# Reshaping a minibinder against an oyster GST N-terminal domain

A phenylalanine stood among the aliphatic side chains of a target helix, on a largely nonpolar site bordered by charged residues. The target was a GST N-terminal domain-containing protein from oysters (Ostreidae), possibly a single domain of it, and the binder was a 67-residue minibinder with four helices.

Target sequence: MPAYKLMYFDTKGRAEVIRLAFAVAGQSFEDKRIPLSMEEWQTVKPTIPQKQLPCLQVDGRLIPQSRAIMRYLAREFGLYGDNNDENTRVDVIIGTAEDFLKSVIALRYEKDDTK

Starting binder: MDELLSYFSDEELKIIVEAAKEYYEENDDYDDDDDPESNAYRILAMAAVFASSKAMRRARRVFLRKR

Predicted structure:
């Protein structure tokens, strides 16, 4: 079994779907939570692809982008569908949920993108 | 929200709700509470992991089994 380490801040955020994917698969992982304003993040940041979190480490390989990570795990854990139609339905549902998330964020906050 | 919910049957929605309750009871150390943004991320996570019937069956076994 590969060694999995998820790196994200100490919040649900974009890592929440990834944590839940591990739980659904019954797959253990290291949930590394990095403080937002701590020197530790500044030390680690240069080693992180795109200088952004979440990042998943798989046996030393680093995968950035929460959507890519989720799709990677869905393929590895057999959580997608069995054919193109089922996989398309999965992608539609995820996209619909992301549209909902965007509308909640836009309504609630002046958004401050930090990359 | 109504669009997202339309992809699931009433029985599937019940399973999702029960699985969410079970998951978050065991992971309450990271409770970001009633923040609407945190709730939206929870909804995205649950929709994503229940989006296929394979994932639905797996999540039922993992979250709703107590033995």
């Amino acid at each position: 079994m590969p060694a999995y380490k998820l790196m994200y801040f100490d919040t649900k955020g974009r890592a929440e779907v990834i944590r839940l994917a591990f739980a659904v698969a019954g797959q253990s992982f290291e949930d590394k939570r990095i403080p937002l304003s701590m020197e530790e993040w500044q030390t680690v940041k240069p080693t992180i692809p795109q200088k952004q979190l979440p990042c998943l480490q798989v046996d030393g390989r680093l995968i950035p982008q929460s959507r890519a990570i989720m799709r990677y795990l869905a393929r590895e854990f057999g959580l997608y569908g069995d054919n193109n139609d089922e996989n398309t339905r999965v992608d539609v549902i995820i996209g619909t949920a992301e549209d909902f998330l965007k509308s909640v964020i836009a309504l609630r906050y002046e958004k401050d993108d930090t990359k | 929200m109504d669009e997202l919910l339309s992809y699931f049957s009433d029985e599937e929605l019940k399973i999702i709700v029960e699985a969410a309750k079970e998951y978050y009871e065991e992971n309450d150390d990271y409770d970001d509470d009633d923040d609407p943004e945190s709730n939206a991320y929870r909804i995205l996570a649950m929709a994503a992991v229940f989006a296929s019937s394979k994932a639905m069956r797996r999540a039922r076994r993992v979250f709703l089994r107590k033995r």

All structures and effects described here were computed from predicted interfaces, and none was measured.

That phenylalanine, target F100, lay against binder M1, A40 and I43. Binder helices 1 and 3 met the target helix carrying it, while helices 2, 3 and 4 covered target residues from E16 to A25. Each variant was built on the best design so far, and its mutations were kept only if predicted binding improved.

## Y7->S/P36->W

Binder Y7, in helix 1, lay against target V92, I93 and T96, while P36, in helix 3, grazed target V104 and R108. The verdict on Y7->S/P36->W was essentially unchanged predicted binding. S7 kept only target I93 and a backbone hydrogen bond to R89, and W36 leaned on target V104, so losses and gains may have cancelled.

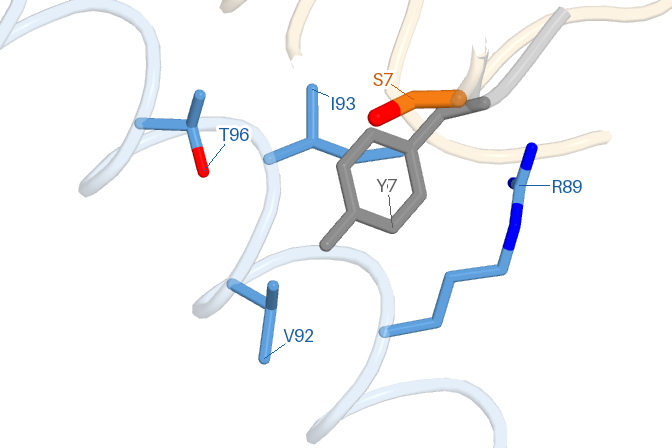
Y7->S beside target R89, V92, I93 and T96, with the old side chain gray, the new one orange and target residues blue. Here and below, any dashes link polar atoms that lie close in one sampled model; the text goes by what most predictions agree on, which may be fewer bonds.

## D32->E/Y41->M

Binder loop residue D32 formed a salt bridge and a hydrogen bond with target K12, and Y41, in helix 3, touched target G13, R14 and L101. Within the binder, this change increased predicted affinity, and it was kept. E32 let go of the target, while M41 retained target L101. Flexible methionine may have suited that nonpolar spot, but neither mutation was tested alone.

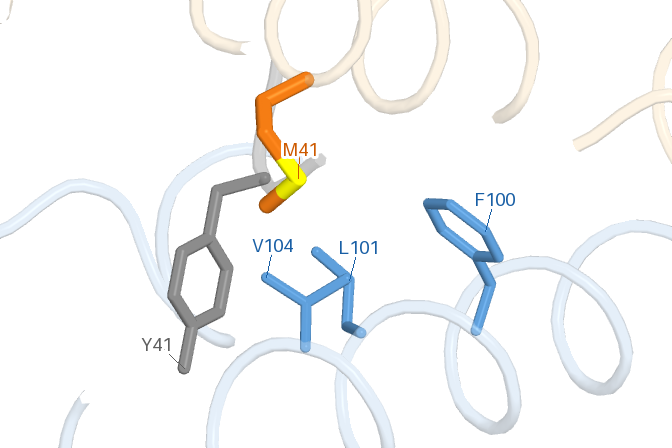
Y41->M near target F100, L101 and V104, with the old binder laid onto the new pose.

## R42->E/K54->V

Binder R42, in helix 3, sat near the similarly charged target K12, and K54, in helix 4, paired with target D82. R42->E/K54->V appeared to impair modelled binding. E42 gained a salt bridge to target K12, but V54 lost the one to D82, which may have been worth more.

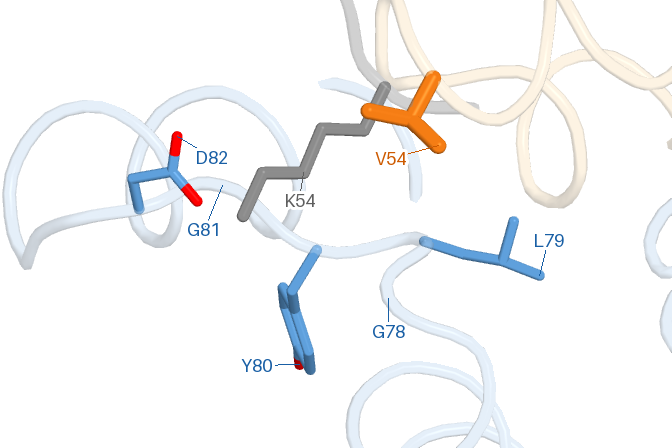
K54->V beside the target loop from G78 to D82.

## L44->A

Binder L44, in helix 3, pressed against target A97, F100 and L101. Carrying L44->A, the binder was predicted to bind better than the best design so far, and replaced it. A44 still touched target F100, as binder A40 now did. The smaller side chain probably let the two helices settle together more comfortably.

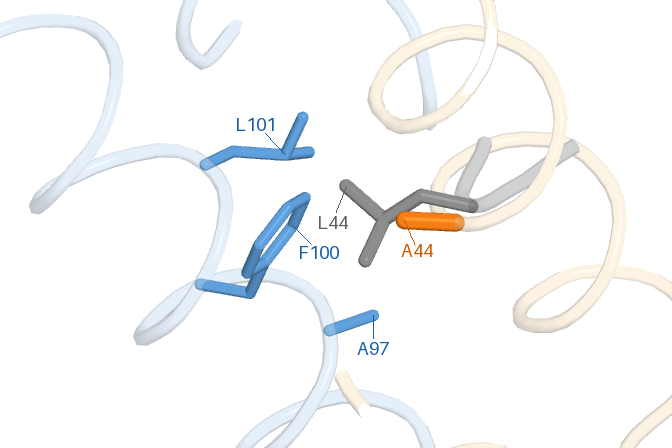
L44->A facing target A97, F100 and L101.

## F63->Y

Binder F63, in helix 4, covered target A23 and V24. F63->Y probably impaired binding, according to the prediction. Y63 kept only target V24, and binder V62 lost its contact there. The added hydroxyl may have been poorly accommodated beside side chains that offer no hydrogen bonds.

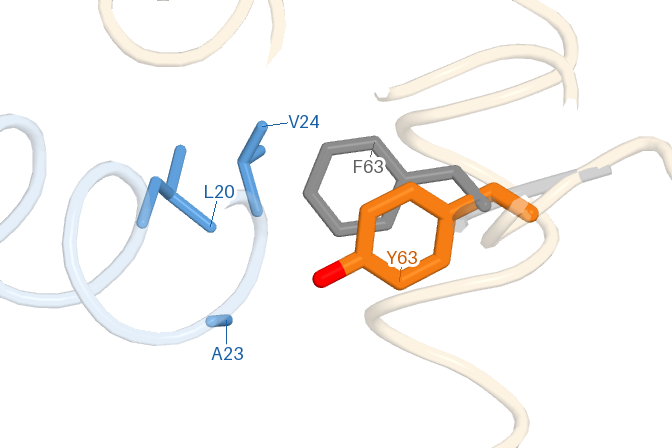
F63->Y beside target L20, A23 and V24.

## L13->I/A48->S

Binder L13, in helix 2, had no lasting contact with the target, and A48, in helix 3, touched target V17. The verdict on L13->I/A48->S was improved predicted binding, and both were carried forward. I13 stayed off the interface and S48 still met target V17, so the contacts did not explain the gain.

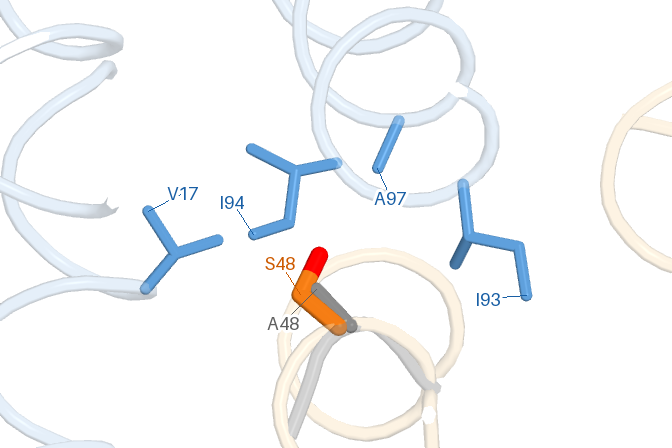
A48->S among target V17, I93, I94 and A97.

## Y23->H/R42->Y/K54->Y/F63->W

Binder Y23, in helix 2, rested on target L20. Binder R42 lay near target K12, K54 paired with target D82, and F63 covered target A23 and V24. Together, these changes sharply decreased computed affinity.

H23 hydrogen-bonded to target E16, Y42 met target K12 and E16, and W63 added target L20. However, binder Y24 lost its hold on K12 and E16, and Y54 could not form the salt bridge. The new contacts seemingly displaced more useful ones.

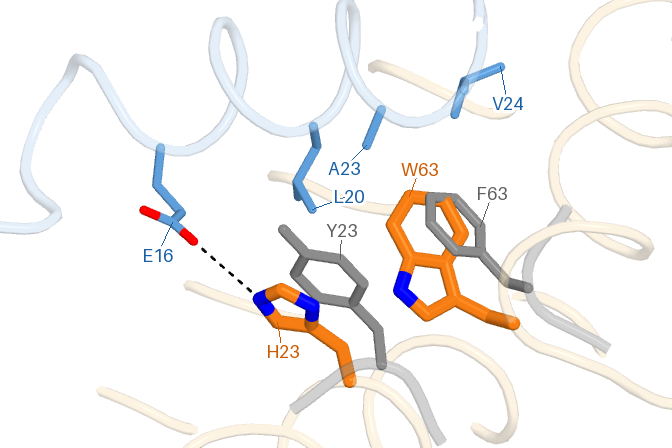
F63->W and Y23->H with target E16, L20, A23 and V24.

## M1->L/E3->S

At the binder's N-terminus, M1 touched target F100 and E3 touched target T96. M1->L/E3->S appeared to weaken predicted binding. L1 kept its partner, but S3 scarcely reached T96, and binder A44 lost target L101. Shorter side chains may have covered this edge less well.

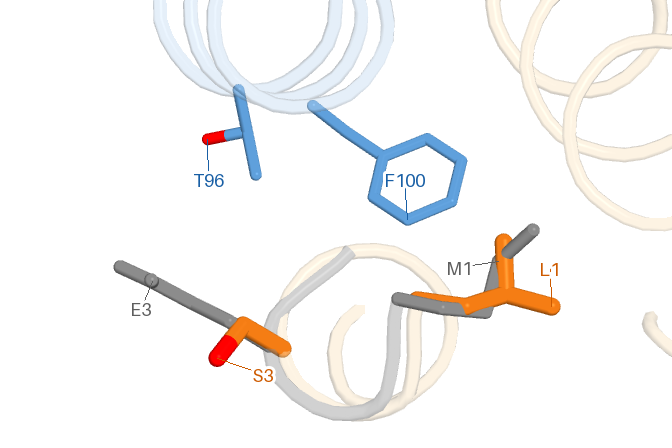
M1->L/E3->S beside target T96 and F100.

## A45->R

Binder A45, in helix 3, touched target E16. With A45->R, the binder was expected to bind like the best design so far, which stayed in place. R45 also reached target K12 and L101, but binder S48 lost target V17 and R58 lost target V24, perhaps offsetting the extra reach.

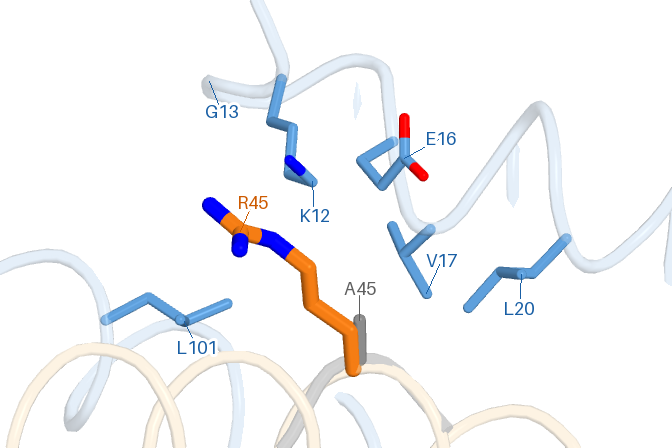
A45->R near target K12, G13, E16 and L101.

## L4->F/Y23->L/R42->L/F63->Y

Binder L4, in helix 1, lay on target T96 and A97. Binder Y23 and F63 covered target L20, A23 and V24 between them, and R42 neighboured target K12. This combination probably impaired binding severely, judging by the model. F4 kept the same partners, but L23, L42 and Y63 only skimmed the target. Looser coverage of the nonpolar patch was a plausible cause, and F63->Y had already been unfavorable alone.

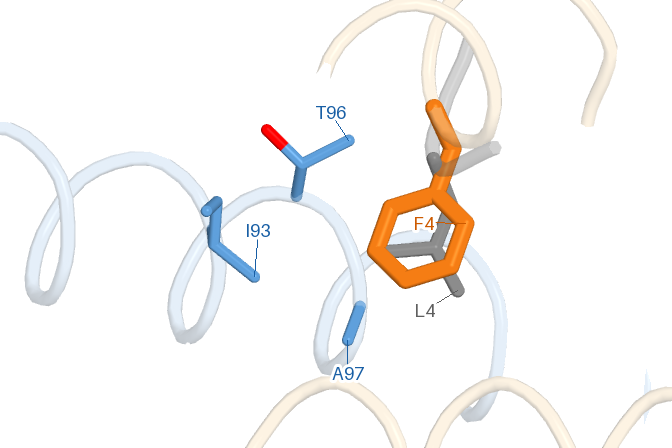
L4->F beside target I93, T96 and A97.

## A40->V/S48->Y

In binder helix 3, A40 touched target F100 and S48 touched target V17. The verdict on A40->V/S48->Y was greatly reduced predicted binding. Both contacts survived, and Y48 added target I94 and M70, hydrogen-bonding to the latter's backbone. The extra bulk may have kept the helix from seating well, despite the added contacts.

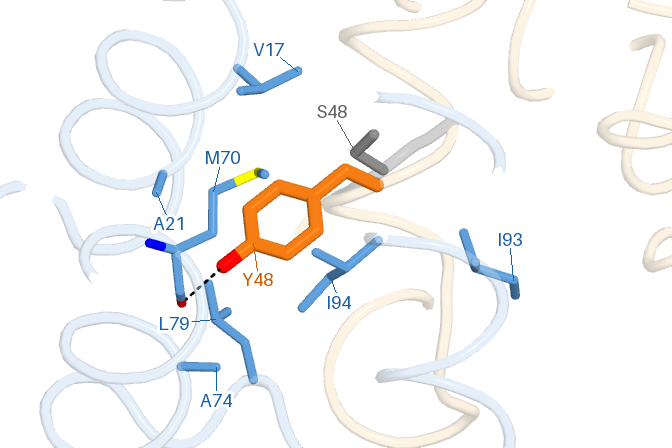
S48->Y among target V17, M70, L79 and I94.

## L4->Y/Y24->I

Binder L4 lay on target T96 and A97, while Y24, in helix 2, touched target K12 and hydrogen-bonded to E16. Within the binder, this change greatly decreased predicted affinity. The binder could not be placed reliably, so its new contacts were unknown. Isoleucine cannot supply tyrosine's side-chain hydrogen bond, which may have contributed.

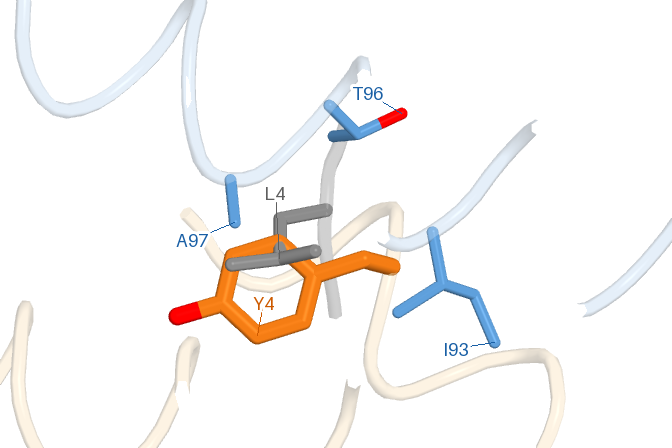
L4->Y near target I93, T96 and A97.

## A45->R/S48->T

Binder A45 and S48 touched target E16 and V17, respectively. A45->R/S48->T appeared to have little effect on modelled binding. R45 spread across target K12, E16, V17 and L101 and hydrogen-bonded to the G13 backbone, whereas T48 made only glancing contacts. Threonine seemed tolerable here, at least alongside the arginine.

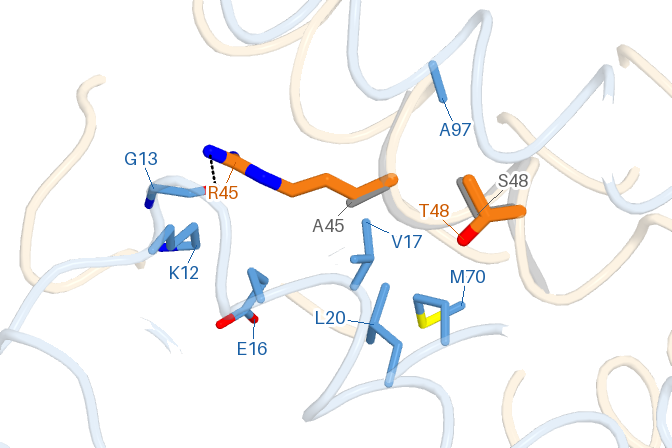
A45->R/S48->T with target K12, G13, E16, V17 and M70.

## R58->K

Binder R58, in helix 4, lay against target V24 and L79 and hydrogen-bonded to the F77 backbone. R58->K probably made no difference to binding, as computed. K58 lost the packing but kept the hydrogen bond, suggesting that either long, positive donor could serve.

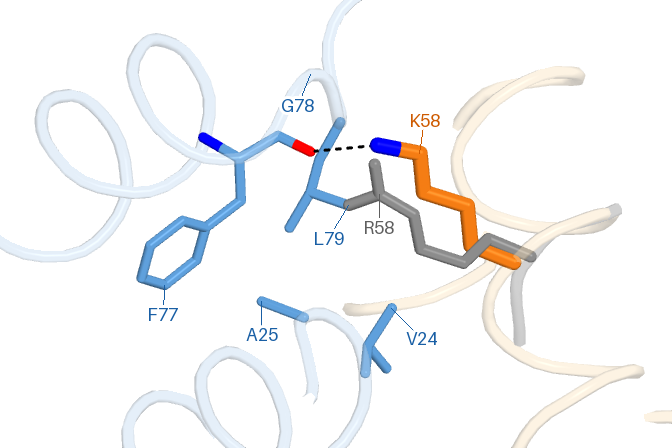
R58->K beside target V24, A25, F77 and L79.

## S38->E

Binder S38, in helix 3, hydrogen-bonded to target R108. Carrying S38->E, the binder was predicted to bind about as well as the best design so far. E38 formed salt bridges with target K12 and R108, which may only have repaid the cost of drawing charges away from water.

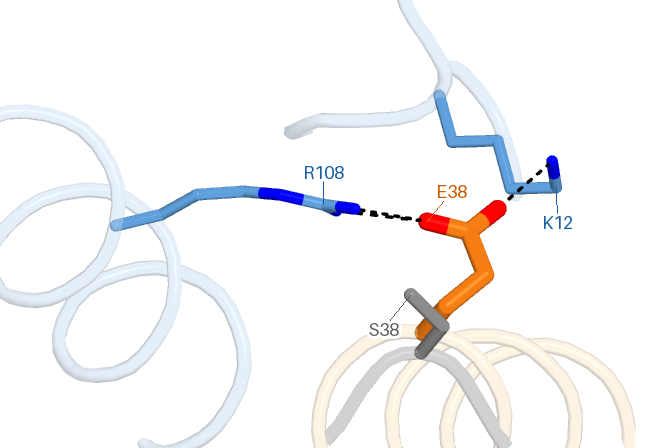
S38->E with target K12 and R108.

## M1->E/Y24->R/S38->G/S48->K

Binder M1 touched target F100, Y24 held target K12 and E16, S38 bonded to target R108, and S48 met target V17. By the prediction, these mutations probably impaired binding heavily. No dependable binding arrangement emerged. Placing charges beside nonpolar F100 and V17 was one possible cause, and losing the tyrosine was another.

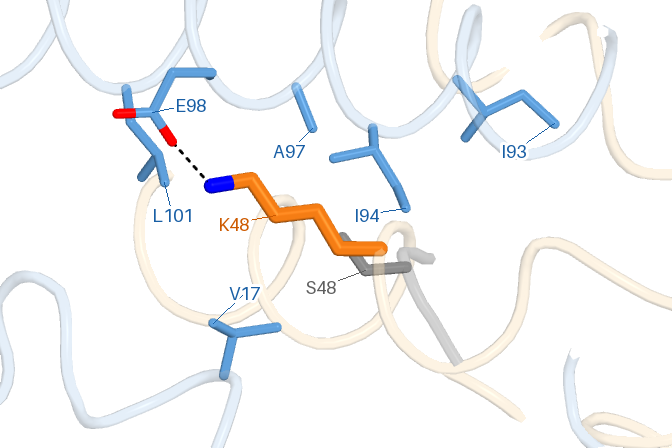
S48->K near target V17, I94, A97 and E98.

## Y7->L/D29->P/S48->P/F63->T

Binder Y7 lay on target V92 and I93, and loop residue D29 paired with target K12. Binder S48 met target V17, and F63 covered target A23 and V24. The verdict on this set was much weaker predicted binding. L7 and P48 stayed engaged, but P29 and T63 lost steady contact. Those losses may have mattered, as may strain from a proline within helix 3.

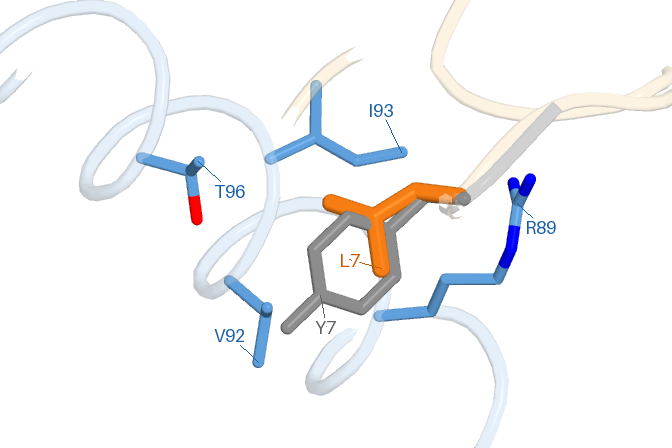
Y7->L beside target R89, V92, I93 and T96.

## Y7->W

Besides touching target V92 and I93, binder Y7 hydrogen-bonded through its backbone to target R89. The Y7->W change did not appreciably alter predicted affinity. W7 kept these contacts and also leaned on R89. The backbone bond survived every substitution tried here, which may explain the tolerance.

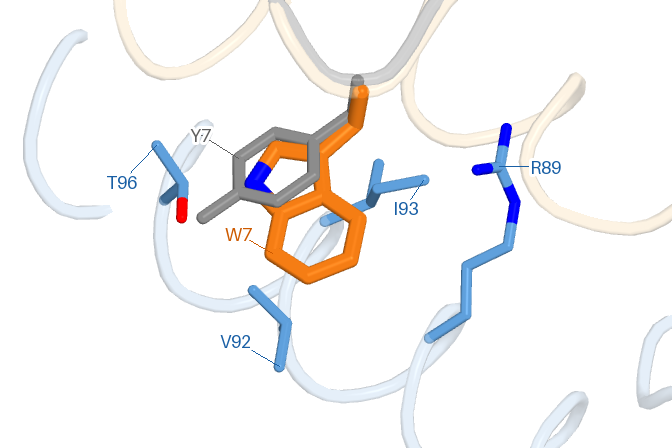
Y7->W beside target R89, V92, I93 and T96.

## D10->P/S38->I/I43->V/A45->R

Binder D10, in helix 2, and I43, in helix 3, had no persistent target partners at this stage. Binder S38 bonded to target R108, and A45 touched target E16. This combination appeared to improve predicted binding, and it was kept.

I38 rested against target R108, which gained a salt bridge from binder E37. R45 reached target K12, E16 and L101 and hydrogen-bonded to the G13 backbone, while P10 and V43 stayed off the interface. Because A45->R alone had been neutral, the gain presumably needed at least one of the other mutations.

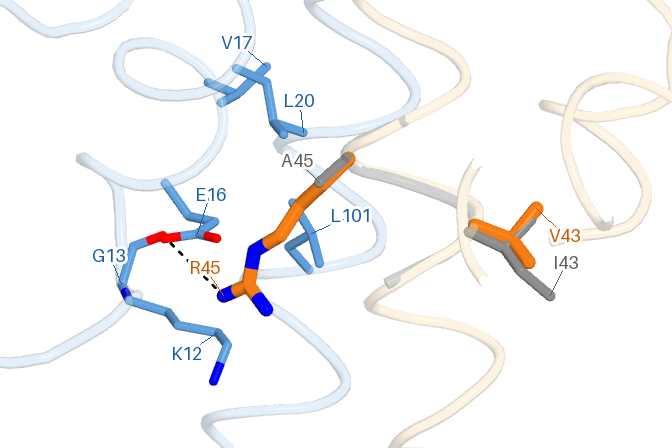
A45->R and I43->V with target K12, G13, E16 and L101.

## The resulting design

That variant was the overall best, with a confidently modelled interface and far better predicted binding than the start. It carried D10->P/L13->I/D32->E/S38->I/Y41->M/I43->V/L44->A/A45->R/A48->S.

Final binder: MDELLSYFSPEEIKIIVEAAKEYYEENDDYDEDDDPEINAMRVARMASVFASSKAMRRARRVFLRKR

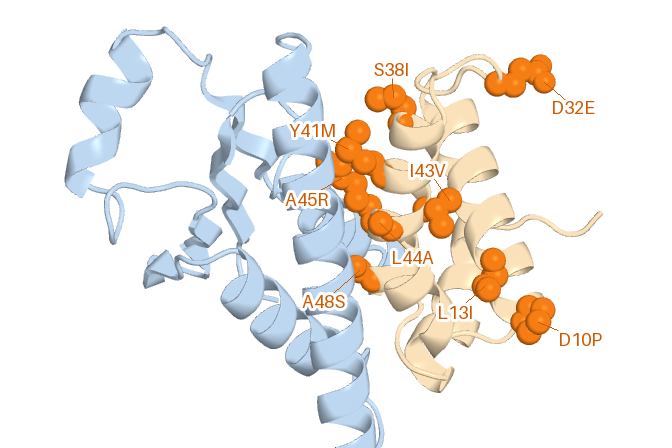
The whole final complex, with the target pale blue, the binder pale orange and side chains that differ from the start as orange spheres.

## What this target wanted from a binder

The predictions favored nonpolar coverage of two target helices. Binder M1, L4, Y7, F8 and M41 lined the stretch from target V92 to V104, while binder Y23, M46, V49 and F63 covered target L20 to V24. Where helix 3 approached closely, the favored side chains were small: alanine at binder positions 40 and 44 and serine at 48. Only position 44 was tested alone.

Around this core, the favored design placed Y24 and R45 against target E16, acidic residues near target K12 and R108, and K54 opposite target D82. Binder position 58 accepted arginine or lysine, and position 7 tolerated quite different sizes.

The predictions argued against tyrosine at binder position 63 and, from combined mutations only, against replacing Y23, Y24 or K54 or putting a bulky, charged or proline residue at 48. Extra contacts, even salt bridges, did not by themselves ensure better predicted binding.